Reshaping a minibinder against a DUF424 family protein

A glutamate sat in the last strand of the target, a charged residue between an alanine and a pair of valines. It belonged to a DUF424 family protein from a Candidatus Woesearchaeota archaeon, and facing it was a 91-residue helical minibinder. Every structure and binding outcome here was predicted by computation, and none was measured.

Target: MNFIVAQKQGPHGIILIVTDKDLIGHLFSEGNKQLDLTKEFYHGEEKNKEQVKSILGQAQHLHVTGKHAVALGIEQNLIDPKRILWVQQVPHAEVVME

Starting binder: GKGRKATKEELAYIRRQFKKIKERAVKAYRKKTGKGKIKPEIKRRMEKLEEKMVYAADSLFELNGMSKEDSVDYLMPQIFKNLMRILKSNQ

Predicted complex (target, then binder):
């Protein structure tokens, strides 16, 4: 599985945005919750699993979306599997790093 | 739902919750270590973490449509863990 990765400079360090490639360009909505993956926020470069693994630890803030991206974040001990957010069966997580 | 920027009231709520979480973390640190003094460097790192929490909550509002209460409930365990890690380095 390949991912779309955006890297942004935030006020307190690097913001890394990792999304399963097949989800880009879709809107998921459930009640008051949404994941709008049409937004420019998620635009980025295609990277494979090993490329993403090499950069995940550098971020001060992570946005992770999709079953494969979230699984990778759990594998790397960055995402607590008990703290996953769901919209229409799409998992996502936001991680604050010190 | 649609995302939005946090209101002034919502940001104040987030900062109040951070203050409570920080007080709990400092108390736990002091109880565990017996040390009372928190160095200025450590205080500054905790202040930066507050700003990161505010940014993350605003992000959850804008990108995911979460309420202030749900955003705090989601972030609180991460923030507490980060606070304890920061305090552990207070030597």

That glutamate, target Glu94, met binder Ser59, Leu60, Tyr74 and Gln78. The binder's second helix ran from target His12 toward Phe41, while its third followed the target's last strand past Val96 to the terminal Glu98. Each design made swaps in the best binder so far, called the baseline.

Applied to the starting baseline, Gly3Val + Glu62Asp + Arg85Gln + Ile86Phe disfavored predicted binding. Binder Asp62 gained a backbone hydrogen bond with target Lys39, but Gln85 gave up the arginine's salt bridge to target Glu98, and binder Ile79 and Asn82 let go of target Val96. A looser third helix may explain the loss, though no swap was tested alone.

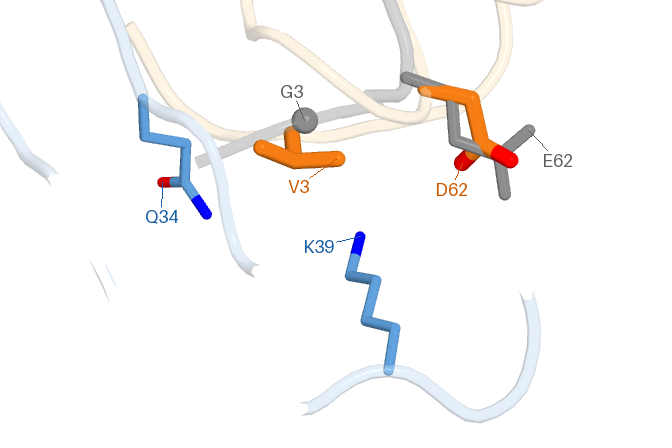
Glu62Asp and Gly3Val near target Gln34 and Lys39, with old side chains gray, new ones orange and target residues blue. These views use one predicted model apiece and draw its polar contacts as dashes; the discussion ignores those that don't recur across predictions.

With Tyr55Val, the binder was expected to grip about as tightly as the baseline. The second-helix tyrosine had rested against target Pro11, Ile15 and His61, whereas valine reached only Pro11. The large ring seemed dispensable, but the swap was not kept.

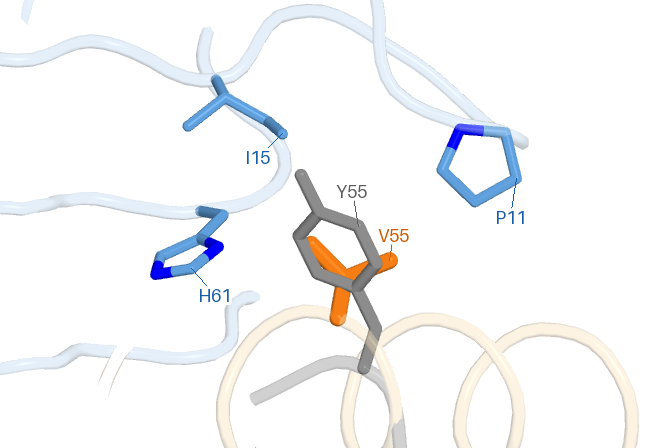
Tyr55Val beside target Pro11, Ile15 and His61.

The Glu47Lys design brought no predicted gain or loss and was set aside. Neither side chain at this second-helix position held a lasting contact with the target, which probably explains why reversing the charge mattered so little.

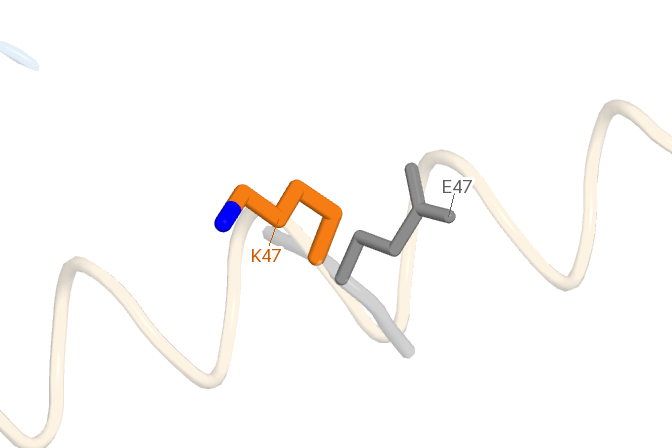
Glu47Lys, with no target residue near enough to draw.

The Lys52Gln design roughly kept the baseline's computed affinity. Like lysine, glutamine leaned on target Val96 and hydrogen-bonded to the Met97 backbone, although it left His12 and now bonded to Gln60 through that residue's backbone. A positive charge looked unnecessary at this point on the second helix. Lysine stayed.

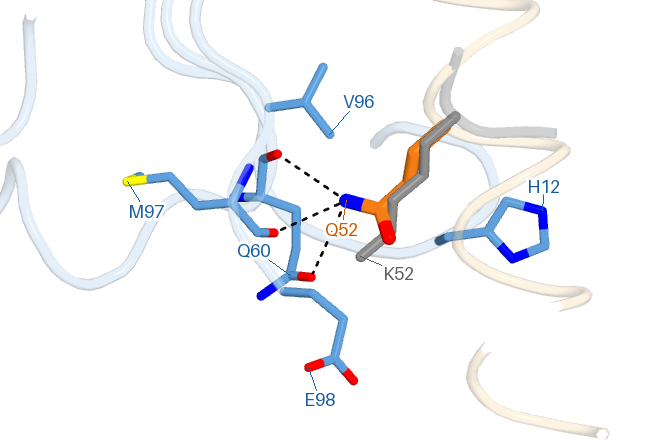
Lys52Gln among target His12, Gln60, Val96 and Met97.

The short version for Gly1Ala + Ala56Ile + Glu62Gly + Ile86Met was weaker predicted binding. Binder Ile56 pressed against target His61, Glu94 and Val96, which alanine had only grazed, yet binder Ile79 and Asn82 lost their hold on Val96. The added bulk may have displaced the third helix, or Gly62 may have made the second too flexible.

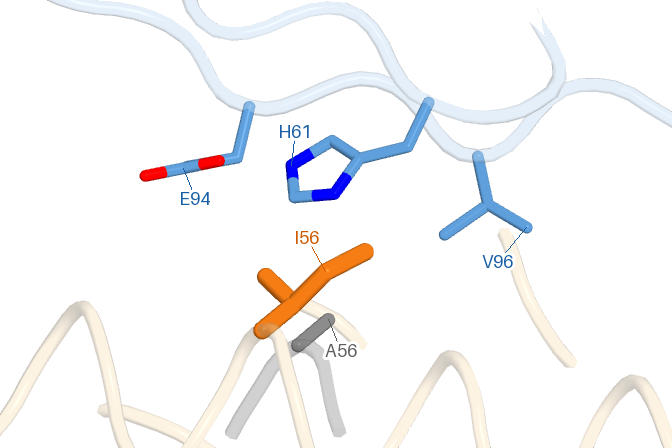
Ala56Ile facing target His61, Glu94 and Val96.

Under Gln78Ile, modelled affinity moved sharply downward. From the third helix, glutamine had hydrogen-bonded to the backbone of target Glu94 and Val96, and isoleucine merely brushed them. An amide can both donate and accept hydrogen bonds, which suits an exposed strand edge. A hydrocarbon can do neither, the likely reason this lone swap cost so much.

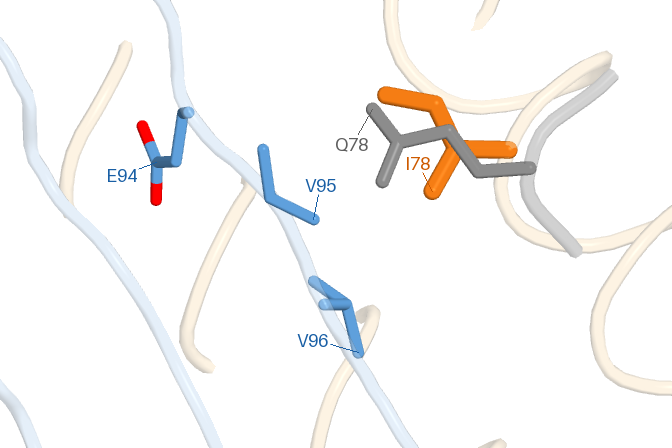
Gln78Ile alongside target Glu94, Val95 and Val96.

Applied to the baseline, Leu60Ser + Leu63Pro + Pro77Ser + Gln78Tyr strongly disfavored predicted binding. Binder Ser60, Pro63 and Ser77 found hydrogen bonds with target Glu94, Asp36 and Arg83, respectively. Binder Tyr78, however, traded the glutamine's backbone bonds for packing against target Asp80 and Val95. That loss echoed the previous design, although a proline in the second helix could also have hurt.

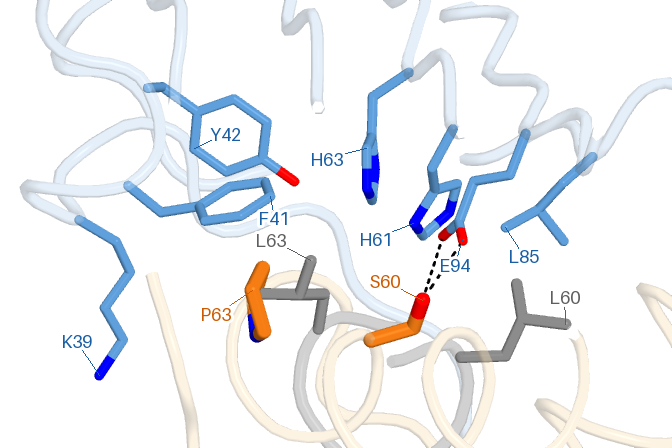
Leu63Pro and Leu60Ser with target residues including Phe41, Tyr42 and Glu94.

Once Gly1Leu + Lys52Phe + Asn64Thr + Tyr74Lys was made, the binder was expected to grip far more loosely. It could not be placed reliably on the target, so its new contacts were unknown. In the baseline, binder Lys52 had hydrogen-bonded to target Gln60 and Met97, Asn64 to target Gln34, and Tyr74 to target Arg83 and Glu94. Disturbing these together may have been too much.

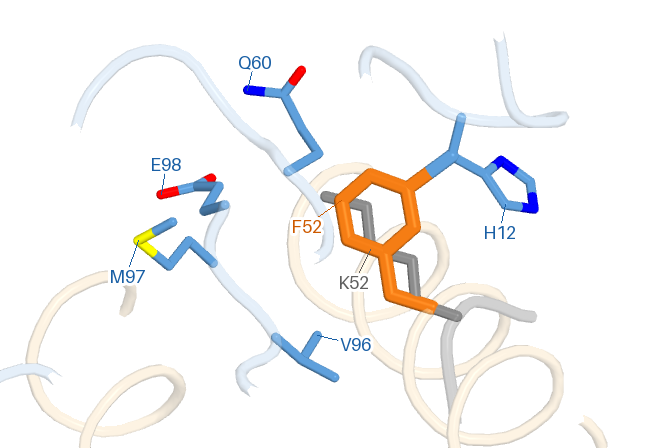
Lys52Phe with target His12, Gln60, Val96 and Met97.

The Met66Leu design was a keeper, predicted to bind better, and became the baseline. In the loop between the second and third helices, methionine had lain against target Leu85. Leucine kept that contact and added target Lys33, while binder Asn64 also settled onto Leu85. The branched, less flexible side chain probably fitted this patch more snugly, since a lysine's stem offers a greasy surface too.

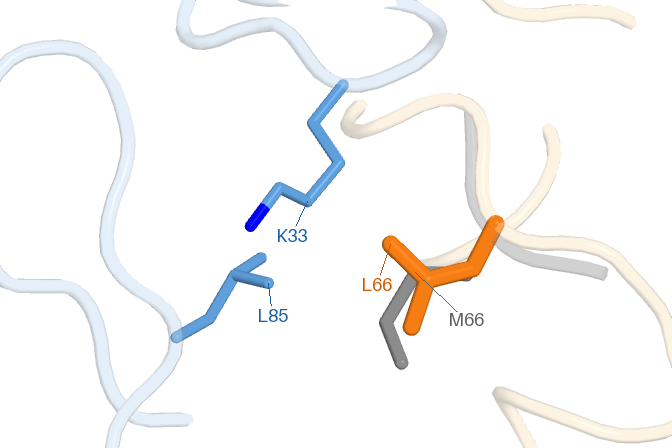
Met66Leu next to target Lys33 and Leu85.

The Gly1Met + Lys2Ser + Val54Thr + Gln78Tyr design lost a great deal of predicted affinity against the new baseline. Binder Tyr78 covered target Val95 and Val96 and still bonded to the Val96 backbone, but no longer to that of Glu94. The binder's first residue also lost its backbone bonds to target Gly31 and Asn32. Tyrosine again seemed an incomplete substitute for the amide, though the other swaps may have contributed.

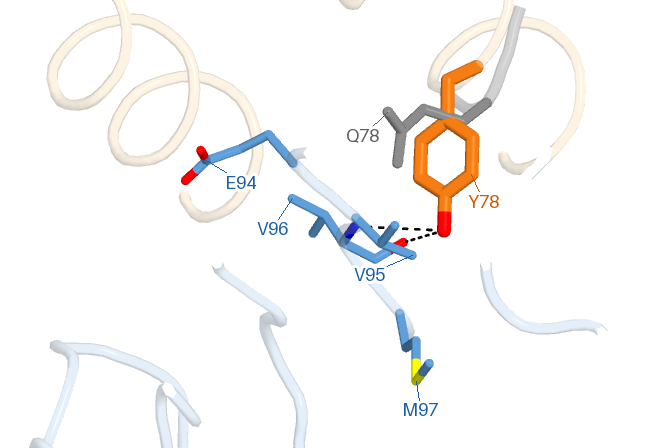
Gln78Tyr along target Glu94, Val95, Val96 and Met97.

For Lys2Tyr + Lys48Asn + Tyr74Lys + Gln78Met, the prediction, in short, was much worse binding. No dependable arrangement of the complex emerged. Binder Tyr74 and Gln78 had both tied the third helix to the target backbone, so their removal was a plausible cause.

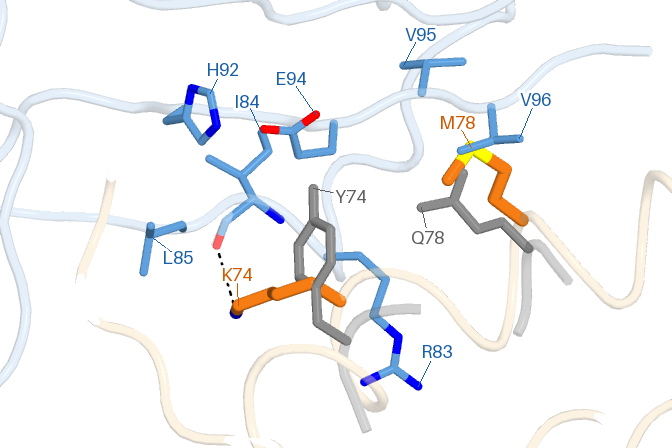
Tyr74Lys and Gln78Met with target residues including Arg83, Ile84, Glu94 and Val96.

Under Ser59Gly + Glu62Pro + Leu66Phe + Ile79Lys, computed affinity fell steeply. Binder Phe66 still touched target Lys33 and Leu85, but Gly59 lost the hydrogen bond to target Glu94, and Lys79 lost the hydrophobic contact with target Val96. Glycine and proline both tend to destabilize helices, so the second helix may have suffered as well.

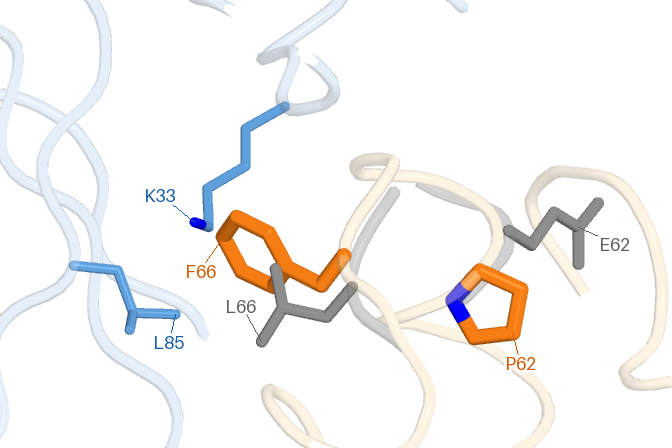
Leu66Phe and Glu62Pro, shown with target Lys33 and Leu85.

Applied to the baseline, Arg45Ala + Leu60Val + Leu75Arg + Gln78Arg weighed heavily against predicted binding. The binder's position was too uncertain for its contacts to be read. Alanine could not replace the salt bridge from binder Arg45 to target Glu98, and the new arginines may have put too much bulk and charge near target Val96.

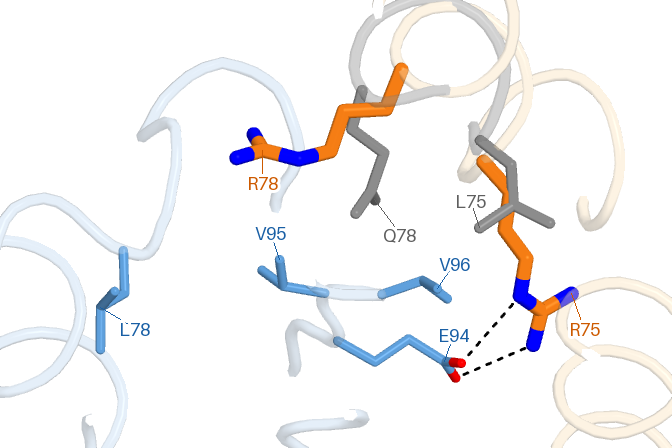
Gln78Arg and Leu75Arg with target Leu78, Glu94, Val95 and Val96.

With Tyr55Arg, the binder was expected to hold the target far more loosely than the baseline did. Arginine kept target Ile15, gained Pro11 and left His61. Valine had also left His61 without harm, so that change was a poor explanation. More plausibly, a positive charge was unwelcome beside this partly hydrophobic patch.

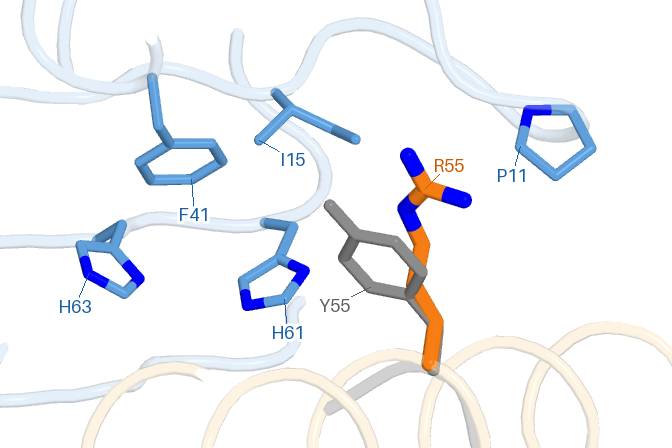
Tyr55Arg among target Pro11, Ile15, Phe41, His61 and His63.

The Lys48Ile + Ser59Ala + Pro77Glu + Asn82Leu design was one to keep, with better predicted binding, and became the baseline. Binder Ile48 nestled against target His12, which lysine had only skimmed. Binder Glu77 turned proline's contact with target Arg83 into a salt bridge, despite the like charge of target Asp80 nearby. Binder Leu82 packed against target Val96, giving up asparagine's backbone bond there and its contact with Glu98. Binder Ala59 lost the hydrogen bond to target Glu94, while Tyr55 gained one to target His63. Better packing and charge pairing may have outweighed the lost bonds, but the credit belonged to the set.

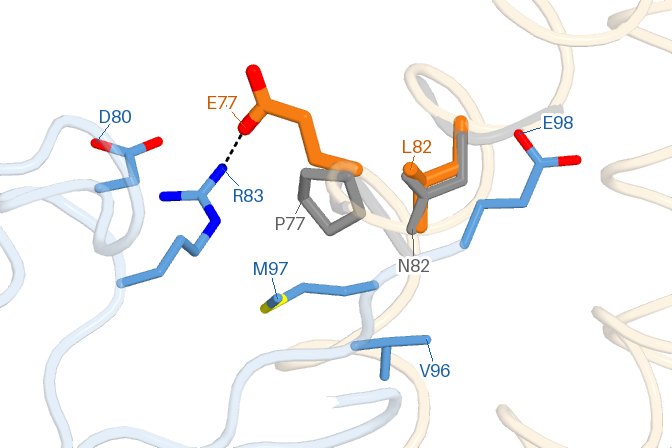
Asn82Leu and Pro77Glu near target Asp80, Arg83, Val96 and Glu98.

The Tyr55Leu design kept about the same predicted affinity as that baseline and was not adopted. Tyrosine had contacted target Ile15, His61 and His63, whereas leucine only grazed His61. Binder Leu63 picked up target Gln34 and Lys39, perhaps in compensation. As with valine, the ring appeared to matter less than its contacts suggested.

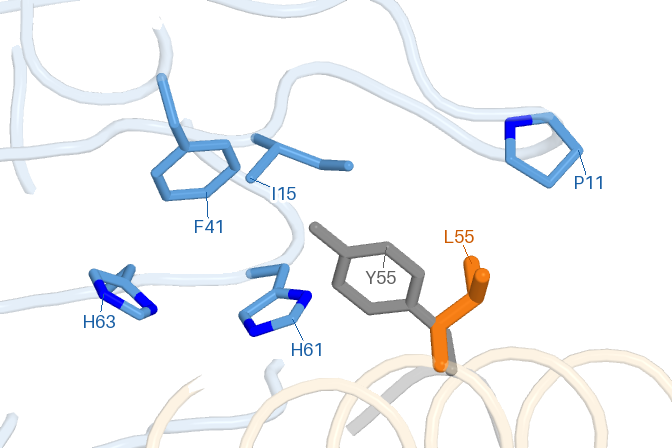
Tyr55Leu with target Pro11, Ile15, Phe41, His61 and His63.

The best design overall carried Lys48Ile + Ser59Ala + Met66Leu + Pro77Glu + Asn82Leu. It was predicted to bind far better than the starting binder, with a confidently modelled interface.

Final binder: GKGRKATKEELAYIRRQFKKIKERAVKAYRKKTGKGKIKPEIKRRMEILEEKMVYAADALFELNGLSKEDSVDYLMEQIFKLLMRILKSNQ

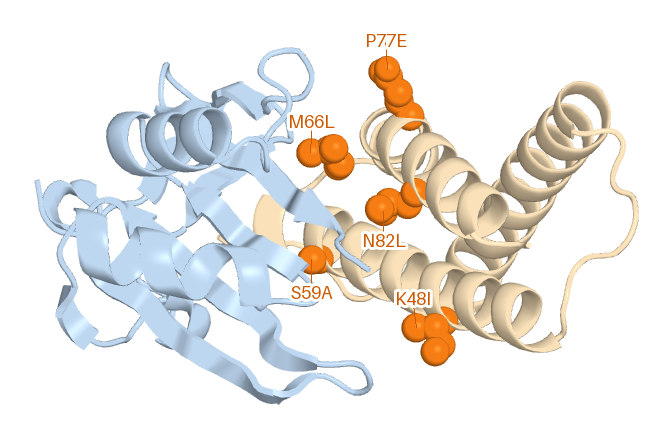
The whole final complex, with the target pale blue, the binder pale orange and side chains that differ from the start as orange spheres.

Above all, the predictions favored a binder that hydrogen-bonded to the target backbone at Glu94 and Val96. Binder Gln78 did this, and every design that replaced it fared far worse. Binder Tyr74 appeared to play a similar part at target Arg83 and Glu94, though it was never swapped alone.

Around those bonds, the predictions favored aliphatic side chains, most clearly binder Leu66 against target Lys33 and Leu85. Grouped swaps gave less direct support to binder Ile48 at target His12, binder Ile79 and Leu82 at target Val96, an acidic side chain facing target Arg83, and arginine near target Glu98. Binder position 52 accepted lysine or glutamine, and position 55 accepted tyrosine, valine or leucine. The things to avoid were losing the amide at binder position 78, placing arginine at 55 and, more tentatively, crowding target Val96 or adding glycine and proline to the second helix.